# Editing a nanobody against a DUF4440 protein

The target is a DUF4440 domain-containing protein from Hyellaceae, and the sequence used may be just one domain of it. The binding site spans helices, strands and loops, with a mix of aromatic, aliphatic and charged side chains.

Target sequence: MKISDEDFNELKDLEEKLWKAETRFDKNWMNKVLSSDFFEIGRSGKTYTREMTICCEPSEIPADLPLSNFKVSLIREDIAQVTYISSVNYQDGLEKGLRSSLWSKQSGEWKLEFHQGTPLYSAE

The binder is a nanobody, whose variable loops are CDR1, CDR2 and CDR3.

Starting sequence: EVQLQASGGGLVQAGGSLRLSCAASRSIDDDDSSGWYRQAPGKQRELVASIRGGGITNYPDSVKGRFAISRDNAENTVYLQMNSLKPEDTAVYYCNTYYKDYLLFWGQGTQVTVSS

Backbone model:
């Protein structure tokens, strides 16, 4: 299946908003974007519930935007897998991560079902 | 909510030692990075120690060999052992931690004063 340009741009915008402090810490926006059964897996293998993801105090997100290597694969008309490379500025340097998100379209709106990050270690 | 409480500051004579504690309100992933920073009056905030998965630590030359960072994940606490303190170490000390690998949270500062 080929994704429309409109859906591609919408998914890219939604995913990048998860990396922006003004939207990521907006609980109303997060409650609208996250599916009821949402959970995620961090780069260490730890799982985080929907509640844990939403109930954060505003903080910094020291990550570079736009997201690089952004790709969307339509598994079904209403199910999209998003992959990209994140860049996070840690105390001891920049760390890249390979990210995967699963989105479903519910009543005309994309909802985030799942997210997972994996460290991308490479020689410079 | 992730909240950090830094404690253990105080007044100490040069050559003395202090141990700072930073307690997190949630469990910290072993691979998440935690750190200690300091800010003296009129200066920029600077990193003095960081720790991440596998016990990998990093220190600037100004404190290397004198400061040691450690982490007790069972207690969700990050420590800074400061030895051989100098008046130049006088500053407000802040801890931070990443949560969910990319969210950076800061604690409130604790004052360290080193008298000669």

All structures and changes in binding described here are computed, not measured. Each variant is compared with the baseline, the best design up to that point. Numbering is sequential along each chain and follows no antibody scheme. Edited positions always belong to the binder.

## 1. What does G to E at position 53 do?

Predicted affinity rises, and the variant becomes the baseline. The CDR2 glycine has no steady contact, whereas glutamate reaches target S44. The added reach may explain the gain, though CDR3 contacts also shift.

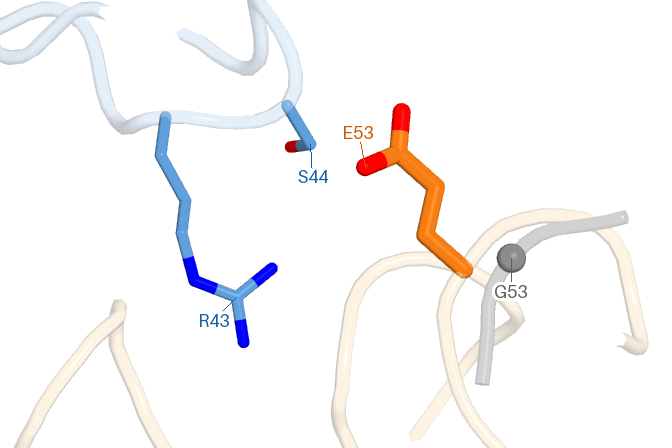
G to E at position 53 near target R43 and S44, with the old side chain gray, the new one orange and target residues blue. Only one of the repeated predictions is pictured each time, with dashes for its possible hydrogen bonds; only those that persist from model to model count as bonds in the text.

## 2. What about S to H at position 34, Y to L at position 98 and L to E at position 104?

The calculation strongly disfavors the combination and finds no reliable pose. In the baseline, CDR1's S34 only grazes the target. In CDR3, Y98 lies against target P62, Y90 and Q91, and L104 against target E60 and P62. Losing the ring or putting an acid beside target E60 could hurt, but neither edit is isolated.

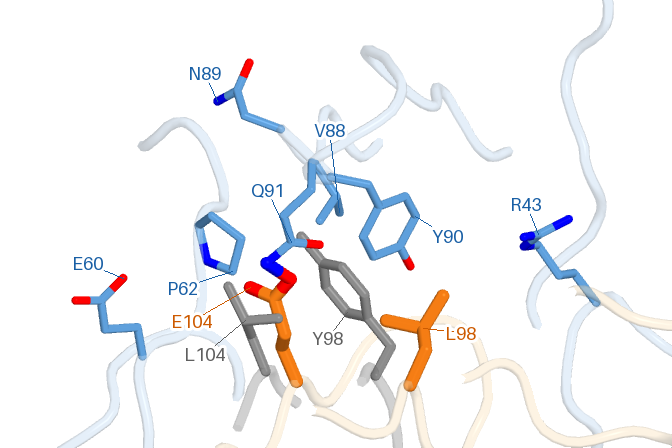
Y to L at position 98 and L to E at position 104, with target E60, P62, Y90 and Q91.

## 3. How do R to S at position 26, D to S at position 101 and Y to W at position 102 fare?

This variant is much less likely to bind, by the model, and its placement is uncertain. CDR1's R26 is marginal to the interface. In CDR3, D101 forms salt bridges with target R43 and R99, while Y102 nestles against target W19, I61 and V88. Serine cannot keep those bridges and tryptophan may crowd its neighbors, so either could contribute.

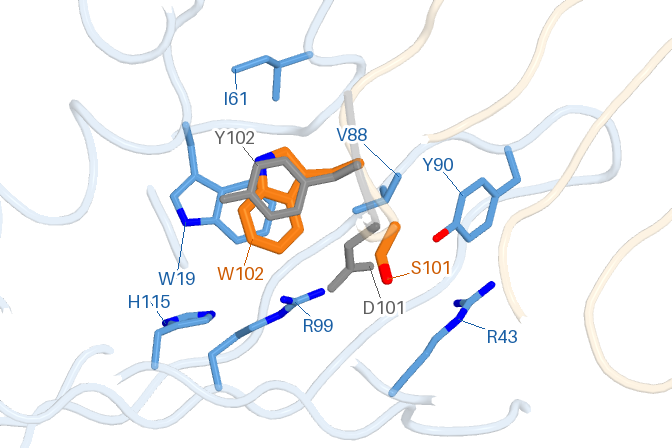
D to S at position 101 and Y to W at position 102, with target W19, R43, I61 and R99.

## 4. What follows from G to T at position 35?

Predicted affinity falls sharply, and no dependable pose emerges. This CDR1 glycine only brushes target Q91, so lost contacts do not explain the result. A side chain here may disturb the binder's local shape.

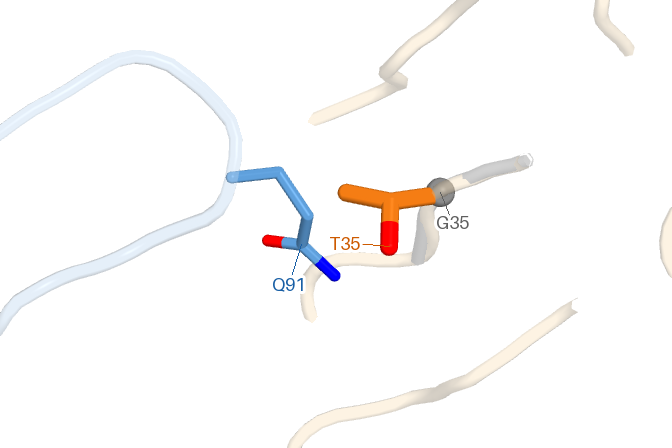
G to T at position 35 near target Q91, with the variant laid onto the baseline's pose.

## 5. What happens with R to G at position 26 and D to E at position 31?

These CDR1 edits are predicted to weaken binding. Glycine gives up R26's faint touch on target C55 and C56, while E31 rests on target S44 as aspartate does. Binder Y99 also loses both cysteines, suggesting an indirect effect on CDR3 from either edit.

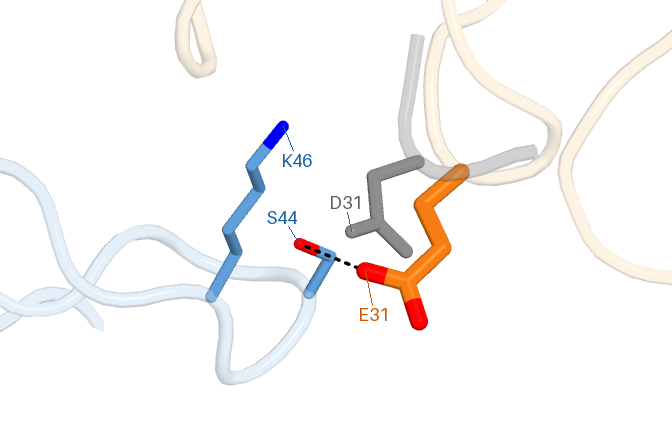
D to E at position 31, with target S44 and K46.

## 6. What do S to L at position 33 and D to E at position 101 do?

Predicted affinity is about unchanged, so the baseline stays. In CDR1, L33 trades hydrogen bonds to target R43 and Q91 for packing against target Y90, Q91 and D92. In CDR3, E101 keeps the salt bridge to target R43, loses the one to R99, and hydrogen-bonds to target S44 and Y48. Gains and losses may cancel.

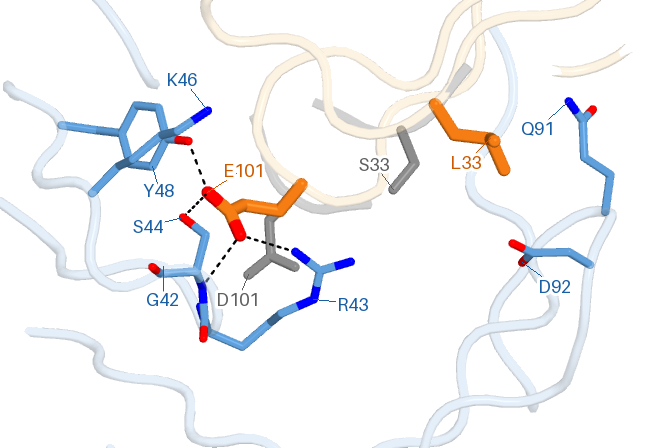
S to L at position 33 and D to E at position 101, with target R43, S44, Y48 and Q91.

## 7. How about R to Y at position 52 with N to Y at position 96?

The pair is heavily disfavored by the calculation, which cannot place it with confidence. CDR2's R52 forms salt bridges with target D92 and E95, and CDR3's N96 hydrogen-bonds to target Q91. Bulky, neutral rings probably suit these polar partners poorly, though the two effects cannot be separated.

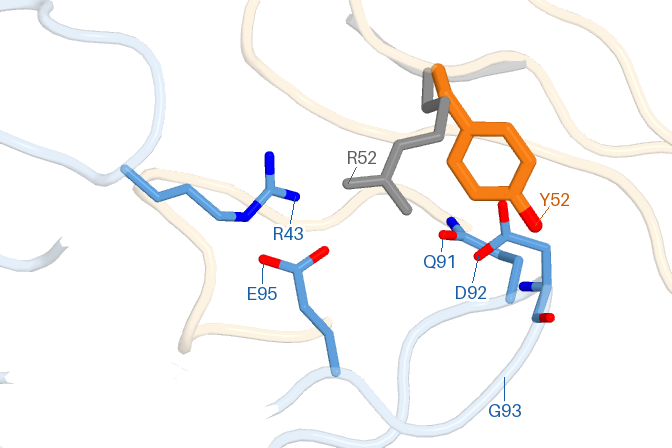
R to Y at position 52 near target D92 and E95, with the variant laid onto the baseline's pose.

## 8. What comes of D to L at position 31?

The variant is predicted to bind far more tightly and becomes the baseline. Its own contacts do not explain why: the CDR1 aspartate rests on target S44, while leucine merely grazes target K46. Elsewhere, binder E53 gains a salt bridge to target K46, and binder Y98 reaches target V88. Removing a charge from this acidic loop may let the interface settle differently.

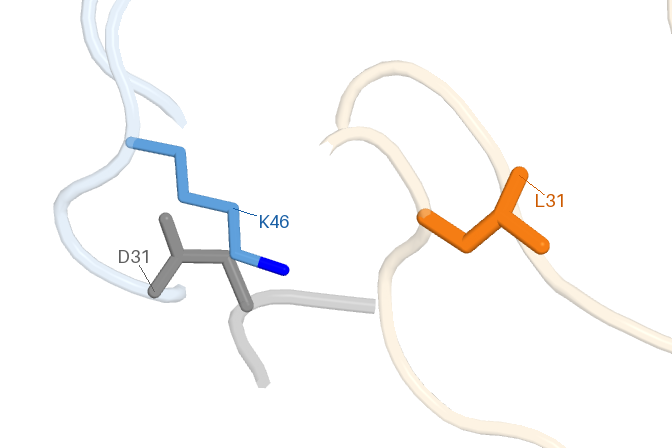
D to L at position 31 near target K46, with the old binder laid onto the new pose.

## 9. What is the effect of D to G at position 101?

Predicted affinity drops steeply. The CDR3 aspartate lies against target G42 and R43, hydrogen-bonds to target R43 and Y90, and pairs with target R99. Glycine keeps only a backbone hydrogen bond to target Y90. With no other edit present, this points to the side chain as an anchor.

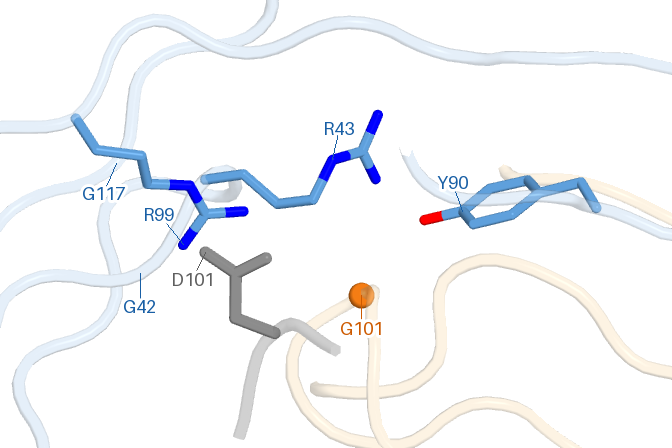
D to G at position 101, with target G42, R43, Y90 and R99.

## 10. How does R to I at position 52 turn out?

By the model, binding becomes much less likely, with no trustworthy pose. In this baseline, the CDR2 arginine forms a salt bridge with target E95 and both touches and hydrogen-bonds to target Y121. Isoleucine lacks the charge and reach, which apparently matter more than any repulsion between arginine and target R43.

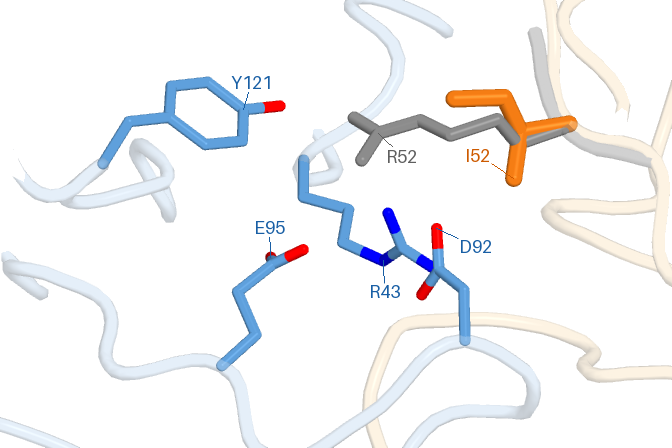
R to I at position 52 near target E95 and Y121, with the variant laid onto the baseline's pose.

## 11. What does D to G at position 30 change?

The calculation has no clear preference, and the baseline stays. A hydrogen bond from this CDR1 residue's backbone to target Y48 gives way to glancing contact with target K46, Y48 and M52. The aspartate seems to contribute little.

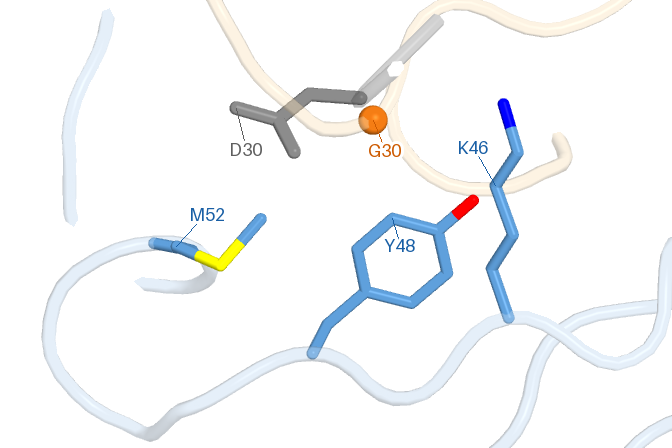
D to G at position 30, with target K46, Y48 and M52.

## 12. What about T to I at position 57 and Y to F at position 98?

The calculation favors the pair, and both edits carry forward. Neither residue at CDR2 position 57 makes steady target contact. In CDR3, F98 stays against target P62, Y90 and Q91 but loses contact with V88 and the hydrogen bond to target N89. The hydroxyl looks dispensable, though these contacts do not explain the gain.

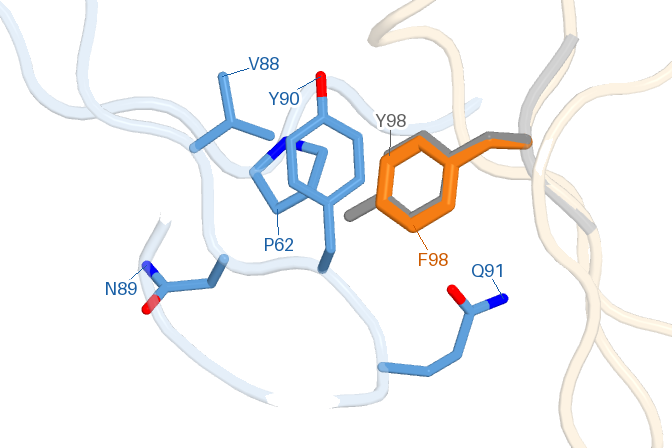
Y to F at position 98, with target P62, N89, Y90 and Q91.

## 13. How do L to I at position 104 and F to Y at position 105 perform?

These CDR3 edits are predicted to weaken binding greatly. I104 still touches target E60 and P62 but loses a backbone hydrogen bond to target S59. Y105 leaves target F25 and C56 and hydrogen-bonds to the backbone of target E57. That bond may be a poor exchange for hydrophobic packing, though either edit could be responsible.

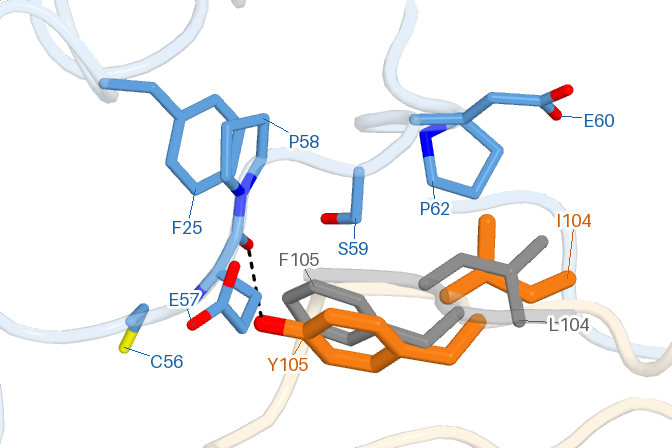
L to I at position 104 and F to Y at position 105, with target F25, C56, E57 and E60.

## 14. What follows D to E at position 29, D to N at position 101 and L to F at position 103?

The variant is less likely to bind, by the model. In CDR1, position 29 loses its backbone hydrogen bond to target K46. In CDR3, N101 keeps much of aspartate's hydrogen bonding but not its salt bridge to target R99. F103 adds target C56 to leucine's contacts with target R24, F25 and I61. The missing charge is a plausible but unisolated cause.

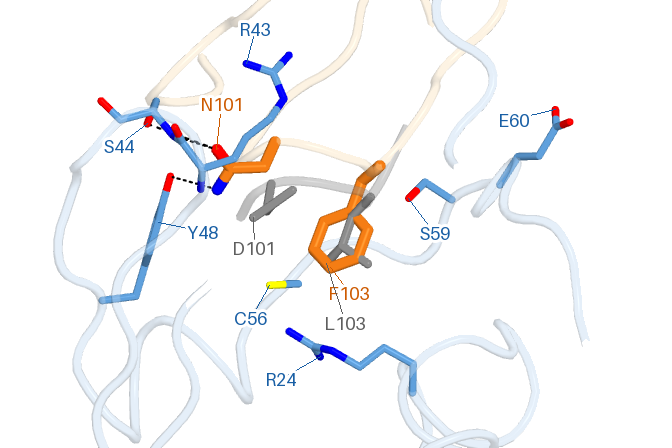
D to N at position 101 and L to F at position 103, with target R24, R43, Y48 and C56.

## 15. What comes of D to W at position 29, D to F at position 30 and Y to R at position 102?

Predicted affinity rises, and all three edits enter the baseline. In CDR1, backbone hydrogen bonds to target K46 and Y48 give way to broader packing: W29 covers target E51 and M52, and F30 covers target K46, Y48 and M52. CDR3's R102 keeps tyrosine's contacts with target L18, W19 and I61, but loses V88 and sits near the like charges of target R24 and R99. The aromatic packing may drive the gain, although no edit can be credited alone.

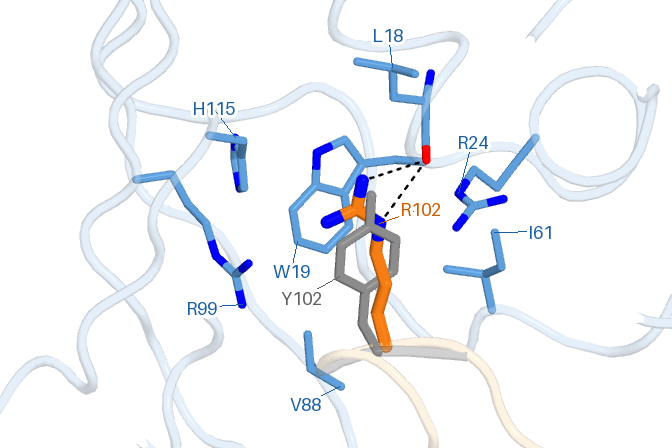
Y to R at position 102, with target L18, W19, R24, I61 and R99.

## 16. What happens with R to N at position 52 and F to K at position 105?

The variant is predicted to bind much more weakly. CDR2's N52 makes no steady contact, forfeiting salt bridges to target D92 and E95. CDR3's K105 swaps packing against target F25, C56 and S59 for a hydrogen bond to the backbone of target P58. Both losses probably count.

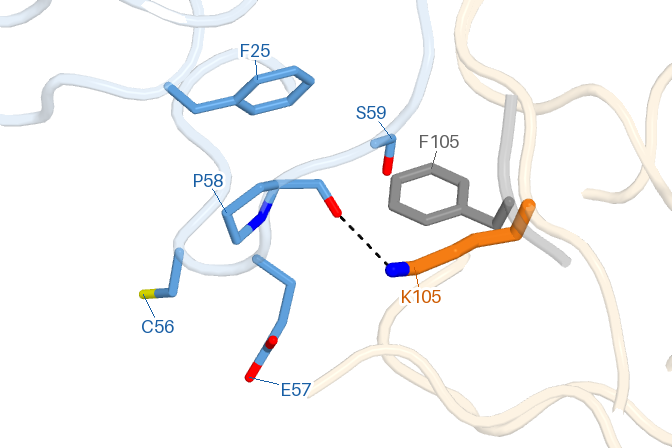
F to K at position 105, with target F25, C56, P58 and S59.

## 17. How do G to L at position 35 and K to M at position 100 fare?

The calculation strongly disfavors them. CDR1's L35 presses against target Q91, which glycine only brushes, and binder S33 loses its hydrogen bonds. CDR3's M100 still lies against target Y48 and T53, but lacks lysine's salt bridge to target E40 and hydrogen bond to T53. Since threonine alone at position 35 is also disfavored, the lost charge need not be the whole cause.

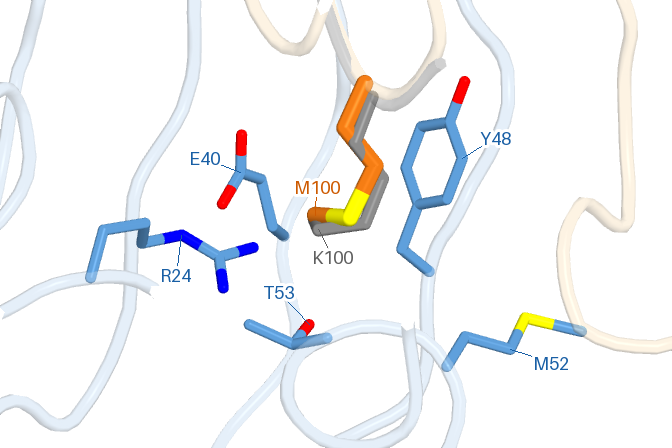
K to M at position 100, with target E40, Y48 and T53.

## 18. What do S to D at position 33 and L to P at position 104 do?

Predicted affinity falls a long way. CDR1's D33 turns a hydrogen bond with target R43 into a salt bridge. CDR3's P104 still touches target E60 and P62, but the backbone-to-backbone hydrogen bond with E60 disappears. Proline has no backbone NH to donate, a likely cause, though the edits are not separated.

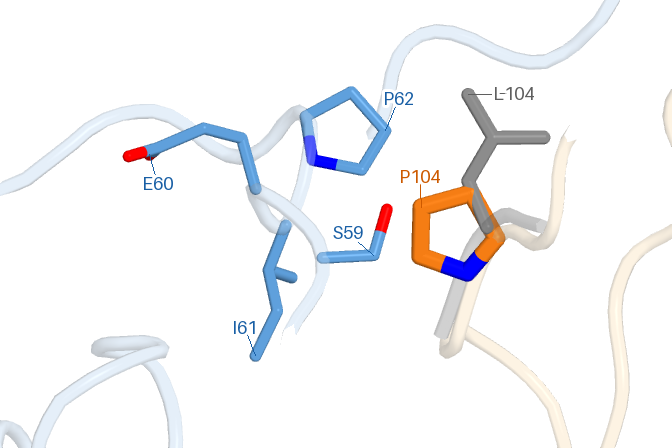
L to P at position 104, with target S59, E60, I61 and P62.

## What does this target want from a binder?

The best design overall is variant 15, predicted to bind far more tightly than the start, with a confidently modelled interface. It combines the edits of variants 1, 8, 12 and 15.

Final sequence: EVQLQASGGGLVQAGGSLRLSCAASRSIWFLDSSGWYRQAPGKQRELVASIREGGIINYPDSVKGRFAISRDNAENTVYLQMNSLKPEDTAVYYCNTFYKDRLLFWGQGTQVTVSS

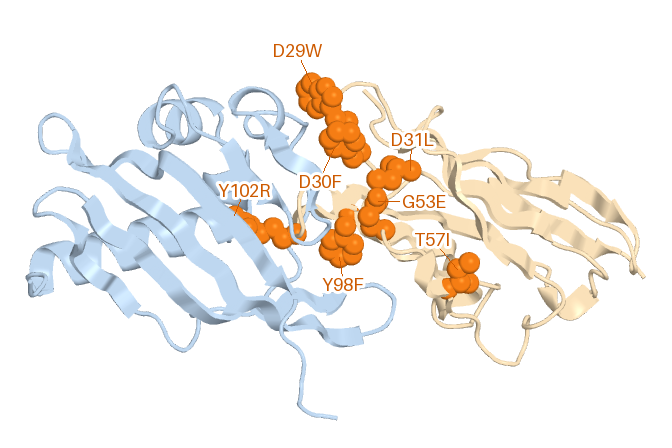
The final complex, with the target pale blue, the binder pale orange and side chains that differ from the start as orange spheres.

The predictions favor an interface carried by CDR3 and supported by complementary charges. The clearest evidence is for arginine at binder position 52, facing target D92 and E95, and an acid at 101, near target R43 and R99. Grouped edits also suggest keeping lysine at 100 for target E40, an aromatic ring at 98 against target P62 and Y90, leucine at 104 with its backbone bonded to target E60, and phenylalanine at 105 against target F25.

At the edges, the predictions favor leucine at 31 and glutamate at 53. Aromatics at 29 and 30, over target Y48 and M52, are favored as part of a group.

They argue against replacing glycine at 35, removing the charge at 52 or 101, and, less certainly, putting proline at 104 or polar groups at 105. A newly gained hydrogen bond or salt bridge does not by itself promise tighter predicted binding.